Student: The target is LptC from Hymenobacter, the periplasmic protein of the LPS export ABC transporter: MHKVWLAGAVSLLLAACSPDAGAPRPVVRSRYFNLKGFLDAQAALLNQQRPTVEKRVQLRNGQLETTRVPQVDWAKELQIFYQADITKPALRGAYTIDSVVTDGLLRRTYSRRQGIENPVRTLTVVTEGPQVREVQAVITQDNPLFFSEKQFEMHIRQNKLADYQVRGVQKLVLFDTLRYSASSRLVQ

The starting design is a 93-residue minibinder: NDEEEDEEFFEELFEFLVAVADLYKEQVDDNIIDFGLPESEYQDQADKLVKKFRSVMKEFVKAYGNEKLINSDLFDNTFERLKKYIYDKLLSN

The two are predicted to dock like this:
């Protein structure tokens, strides 16, 4: 048994790379949707209103389970959505921007350029005028020990988060592939 | 004779399984939020991971080619370090 076989596995601890500290330059406004600012406003609103969340989870065996969660820390609950923020200065120019207008709705899709090491593959924001109606993202992580692809979306009605869902696949070395979906809606 | 090699094997195995445990914890964090599971799920998942890793260690020792090491102090000490790491990782804030 050679050390080379195990040494390759150890190098995977660095899978969560972040951009380095950039050169000292003036801050440039991002061309990308300010997802963090939007989520901060939603979390603040929802932490004051304290809506109940109904979660429906579908597991591999097809079993559906419904859970009502009466007290939610929205900063924690929305943390997967925060992972889709692409406004960091280090990501300037890292995404292409495509816009389509259909039925008065503007759909902007931010797609990761080839060779970029950020987990967010796509971010899509649908707006009606100044109002956000929908946010979707695909987030991937891929290294020799671990593969993950998560797709999520949220819908906003009357400027307030109404429902959201996550679908995913995860493969960790030594374990079976996990496929899942979970949907959540806010209940008065 | 080859005690140093055995110690290196177990140290490398420990480091590999720690890396896997770190990634496993990230999955559990996400699943608890996404599925609305109680905090007690961390204990259940830690228990499952400890059991899984003991089985995995036995398989790695067999592949290493010195199966009697499964009953050795080196195996037991390595597993106890790993078990402590897992519980600290999954049950700590």
């Amino acid at each position: 048994m050679h050390k080379v076989w195990l040494a390759g596995a150890v190098s995977l601890l660095l899978a969560a790379c972040s951009p380095d500290a950039g050169a000292p330059r003036p801050v440039v406004r991002s061309r990308y949707f300010n997802l963090k600012g939007f989520l901060d406003a939603q979390a603040a609103l929802l932490n004051q209103q304290r809506p109940t969340v109904e979660k429906r989870v579908q597991l591999r065996n097809g079993q559906l389970e419904t859970t009502r969660v009466p007290q939610v820390d929205w900063a924690k609950e929305l943390q997967i959505f925060y992972q889709a923020d692409i406004t960091k200065p280090a990501l300037r120019g890292a995404y292409t921007i495509d816009s389509v207008v259909t039925d008065g709705l503007l759909r902007r899709t931010y797609s990761r350029r080839q060779g970029i090491e950020n987990p967010v593959r796509t971010l899509t924001v649908v707006t009606e005028g100044p109002q956000v109606r929908e946010v979707q993202a695909v987030i991937t992580q891929d290294n020799p020990l671990f593969f993950s692809e998560k797709q999520f979306e949220m819908h906003i009605r009357q400027n307030k988060l109404a429902d959201y869902q996550v679908r995913g696949v995860q493969k960790l070395v030594l374990f079976d592939t996990l496929r899942y979906s979970a949907s959540s809606r806010l209940v008065q | 004779n080859d005690e140093e090699e055995d110690e290196e094997f177990f140290e490398e195995l420990f480091e590999f399984l720690v890396a896997v445990a770190d990634l496993y914890k990230e999955q559990v964090d996400d699943n608890i939020i996404d599925f609305g599971l109680p905090e007690s799920e961390y204990q259940d998942q830690a228990d499952k991971l400890v059991k899984k890793f003991r089985s995995v260690m036995k398989e790695f020792v067999k592949a290493y080619g010195n199966e009697k090491l499964i009953n050795s102090d080196l195996f037991d000490n390595t597993f106890e370090r790993l078990k402590k790491y897992i519980y600290d990782k999954l049950l700590s804030n």

What does the site look like?

Tutor: Binder helices 1 and 2 meet a largely nonpolar surface of target strands and loops, including Leu145, Phe146 and Leu172 through Phe175. The end of helix 1 reaches target Val57, Leu59, Lys150, Tyr180 and a neighboring helix. These structures and all effects on binding are a model's predictions, presumably sensible guesses, but not measurements.

Student: Taking the best design so far as the template, what does L23I do? Binder Leu23 touches target Leu145, Phe146 and Leu172.

Tutor: The modelled interface improves, and this variant becomes the template. Ile23 has the same partners, so the contacts alone don't explain the gain. Its branching may fit them better.

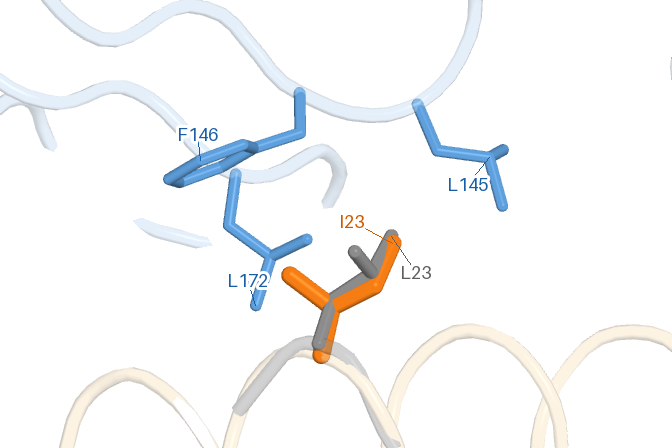
L23I beside target Leu145, Phe146 and Leu172, with the old side chain gray, the new one orange and target residues blue. Only one of the repeated predictions is pictured each time, with dashes for its possible hydrogen bonds; the text follows the consensus of the predictions, so the two can differ.

Student: Binder Phe35 lies against target Val57, Leu59, Tyr180 and Ala182. What about F35V?

Tutor: That variant is predicted to bind worse. Val35 keeps only Val57 and Tyr180, the binder shifts, and its Ile33 loses a backbone hydrogen bond to target Lys55. Valine is probably too small to cover these strands.

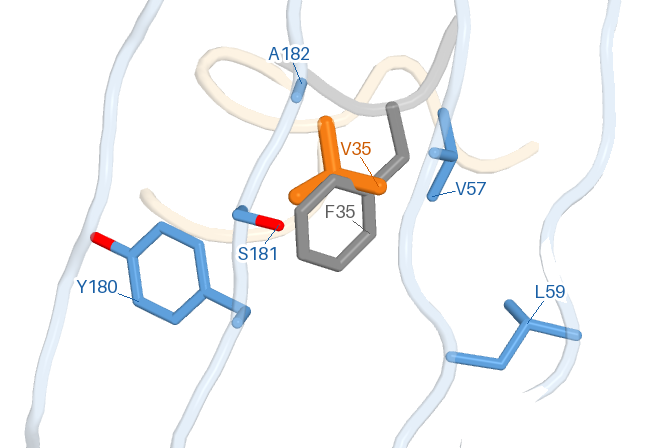
F35V with target Val57, Leu59, Tyr180 and Ala182.

Student: And E12Q? Binder Glu12 touches target Leu6.

Tutor: The replacement is predicted to be harmless but no help, so the template stays. Gln12 has no lasting target contact, which suggests the one with Leu6 matters little.

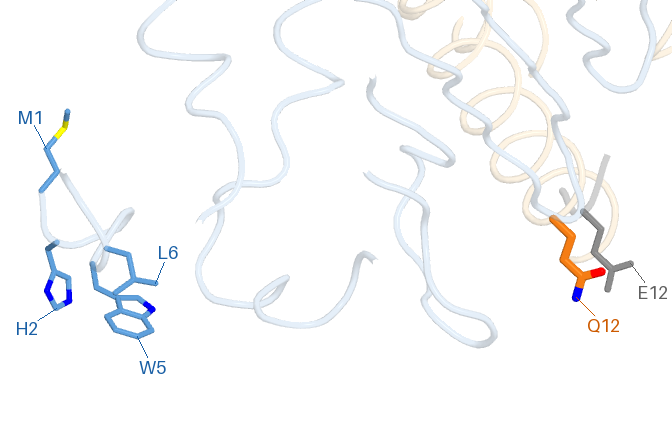
E12Q near target Met1, His2, Trp5 and Leu6.

Student: What happens with I23T, where the template's isoleucine meets target Leu145, Phe146 and Leu172?

Tutor: The modelled interaction gets much weaker. Thr23 keeps Phe146 and Leu172 but loses Leu145, and binder Phe16 parts from target Leu145 and Val173. A smaller side chain bearing a hydroxyl likely suits this oily patch poorly.

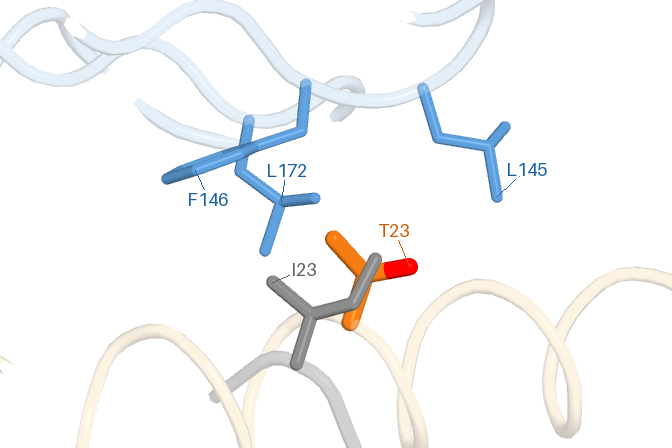
I23T with target Leu145, Phe146 and Leu172.

Student: And I23E, replacing the same isoleucine among those neighbors?

Tutor: It is a predicted loss. Glu23 reaches them all and adds a hydrogen bond to target Asn143, but binder Phe16 again loses contacts. Burying a charge probably costs more than the bond repays, though glutamate's reach may explain why it suffers less than threonine.

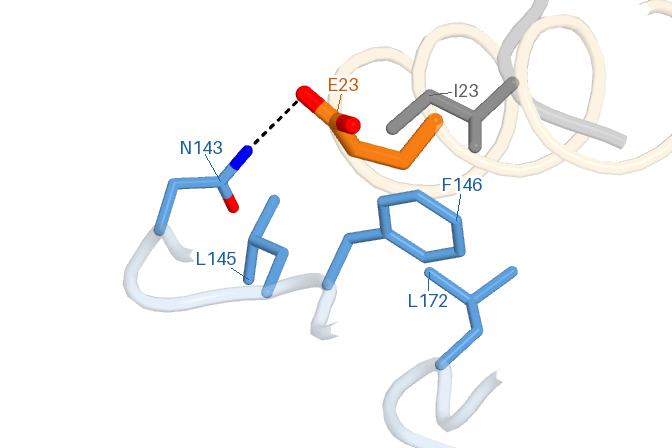
I23E with target Asn143, Leu145, Phe146 and Leu172.

Student: Binder Asp30 forms a salt bridge with target Lys150. How does D30G fare?

Tutor: The modelled interface deteriorates. Gly30 has no side chain to form the bridge and makes no stable target contact. Losing the charge pair is the likely cause, and glycine may also loosen the helix.

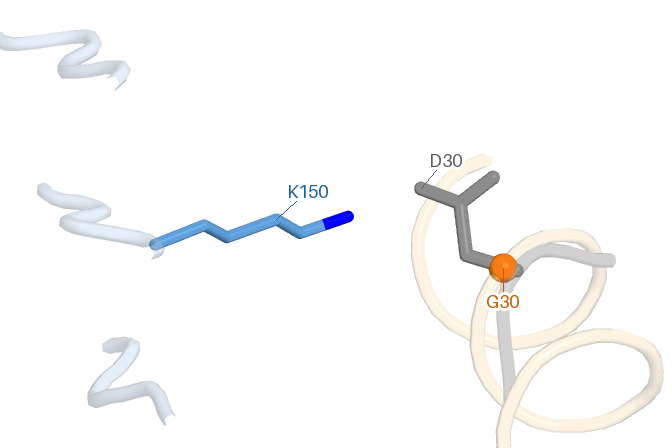
D30G near target Lys150.

Student: What about D30E, at that same bridge to target Lys150?

Tutor: This variant is predicted to bind better and becomes the template. Glu30 keeps the bridge and adds a hydrogen bond to target Gln83, while binder Ile33 gains contact with target Gln79. The extra methylene seems to let one carboxylate serve both partners.

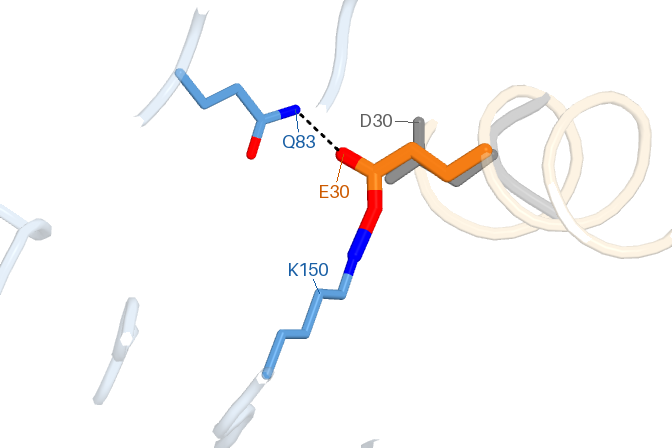
D30E with target Gln83 and Lys150.

Student: In binder helix 2, Val56 rests against target Leu174. What does V56F do?

Tutor: It brings a large predicted loss. Phe56 touches both Leu174 and Phe175 of the target, yet binder Val20 loses Leu174, and binder Ile33 loses its bond to target Lys55. The ring probably crowds the target loop and disturbs the fit elsewhere.

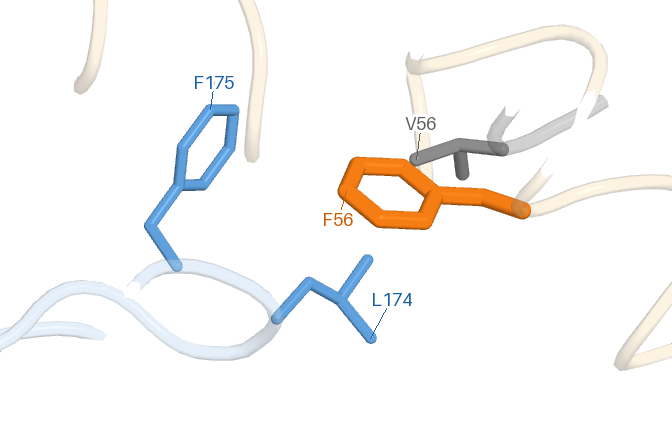
V56F with target Leu174 and Phe175.

Student: How about F35I, where the binder's ring spans target Val57, Leu59, Tyr180 and Ala182?

Tutor: The modelled interaction gets weaker. Ile35 keeps all but Leu59, the binder moves, and its Ile33 lets go of target Lys55, Lys76 and Glu77. As with valine, being nonpolar seems insufficient without the ring's breadth.

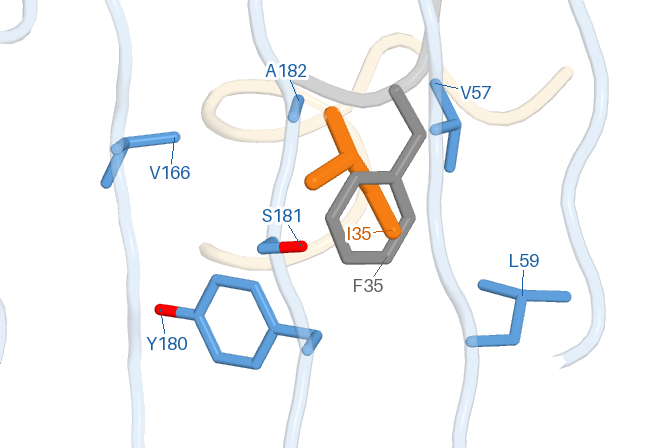
F35I with target Val57, Leu59, Val166, Tyr180 and Ala182.

Student: Binder Phe16 contacts target Leu145, Val173 and Leu174. What follows from F16R?

Tutor: The replacement is predicted to be very harmful. The binder can no longer be placed reliably, so there are no new contacts to interpret. Presumably charged arginine is a poor substitute for a ring among these nonpolar loop residues.

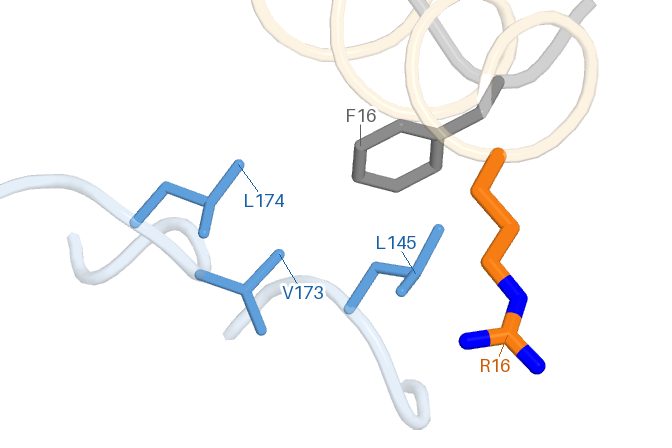
F16R with target Leu145, Val173 and Leu174.

Student: And L90F? Leu90, in binder helix 4, has no consistent contact with the target.

Tutor: Predicted binding is essentially unchanged, and the template keeps leucine. Phe90 finds no regular partner either, apparently because it lies outside the interface.

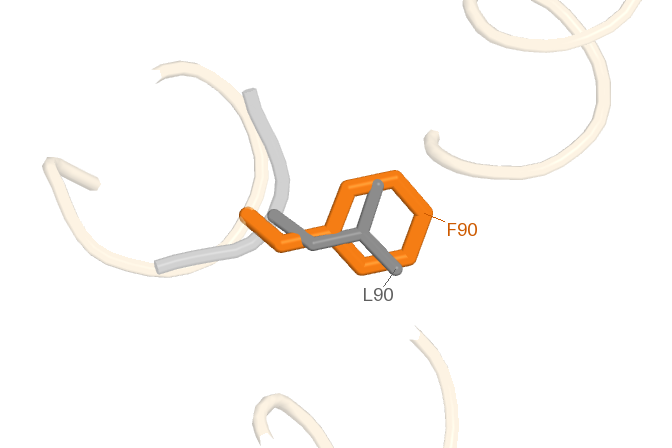
L90F, with no target residue near enough to be drawn.

Student: What does F35E do to the binder's contact with target Val57, Leu59, Tyr180 and Ala182?

Tutor: The modelled interface deteriorates sharply. Of those, Glu35 retains only Tyr180, and the binder shifts. A new salt bridge to target Arg60 apparently cannot make up for the lost nonpolar contact.

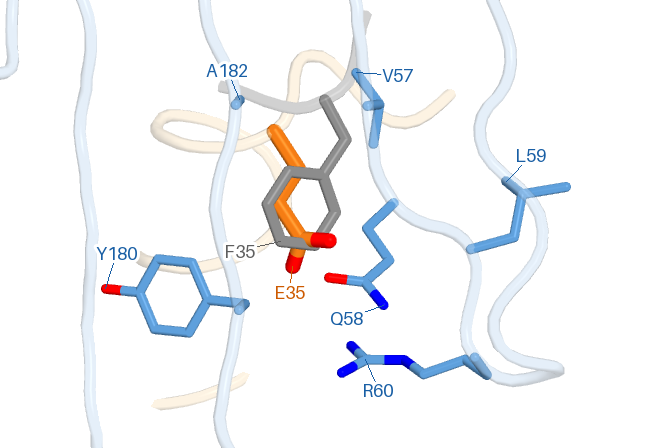
F35E with target Val57, Leu59, Arg60, Tyr180 and Ala182.

Student: Binder Val20 sits against target Leu172 and Leu174. What about V20F?

Tutor: That variant is predicted to bind far worse. Its position on the target is too uncertain to read contacts from. A plausible reason is that the space fits valine but cannot hold a ring.

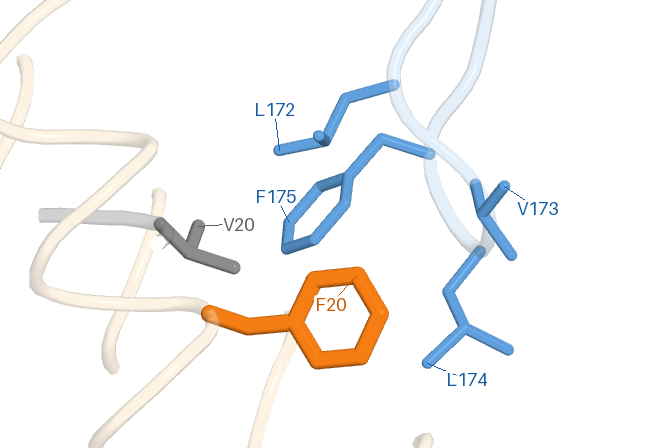
V20F with target Leu172, Val173, Leu174 and Phe175.

Student: Binder Asp34 has a backbone hydrogen bond to target Lys55. How does D34I turn out?

Tutor: It is a predicted gain, carried into the template. In place of that bond, Ile34 nestles against target Ile80 and Tyr180, and binder Glu30 now touches Ile80 too. Isoleucine probably extends the nonpolar contact beside binder Phe35, linking the target's helix and strand.

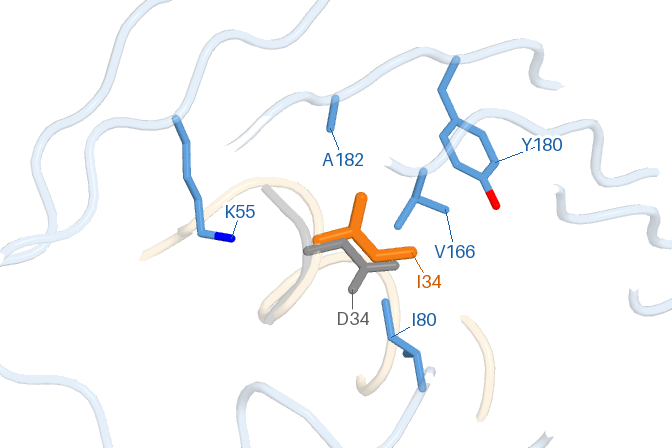
D34I with target Lys55, Ile80, Val166, Tyr180 and Ala182.

Student: And E39P? Glu39, in binder helix 2, forms a salt bridge with target Lys76.

Tutor: The modelled interaction stays about as strong, so the template is unchanged. Pro39 loses the bridge and gains no stable target contact. That charge pair may contribute little, as is common for bridges exposed to water.

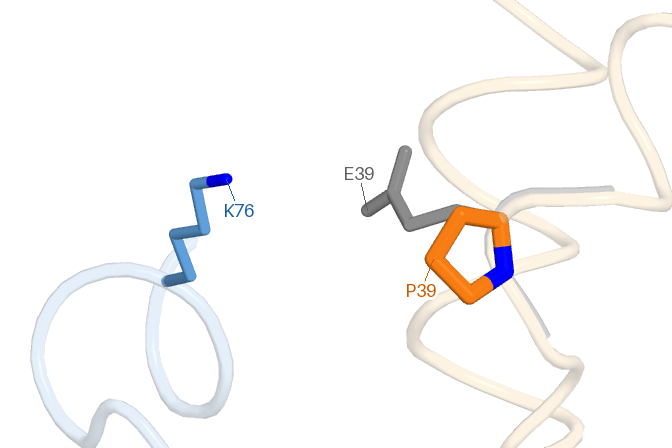
E39P near target Lys76.

Student: Which variant is best overall?

Tutor: The one combining L23I, D30E and D34I. It is predicted to bind far better than the start, and its interface is modelled with confidence. Its sequence is: NDEEEDEEFFEELFEFLVAVADIYKEQVDENIIIFGLPESEYQDQADKLVKKFRSVMKEFVKAYGNEKLINSDLFDNTFERLKKYIYDKLLSN

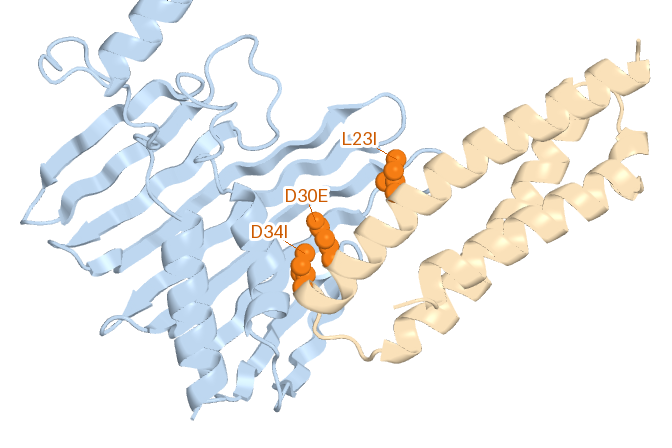
The whole final complex, with the target pale blue, the binder pale orange and side chains that differ from the start as orange spheres.

Student: So what does this target want from a binder?

Tutor: The predictions favor a closely fitted nonpolar face on helix 1. That means binder Phe16 against the target's loops, compact Val20 by target Leu172 and Leu174, and Ile23 by target Leu145 and Phe146. Further along, they favor isoleucine at binder position 34, against target Ile80 and Tyr180, and a broad phenylalanine ring at 35. At binder position 30 they prefer glutamate, an acid long enough to reach both Lys150 and Gln83 of the target.

On binder helix 2, they favor keeping Val56 small. Binder Tyr24, Leu49, Lys52 and Phe53 surround target Phe175, though no variant tests them. The predictions argue against aromatic bulk at binder positions 20 and 56, polar or charged side chains at 16, 23 and 35, smaller nonpolar ones at 35, and glycine at 30.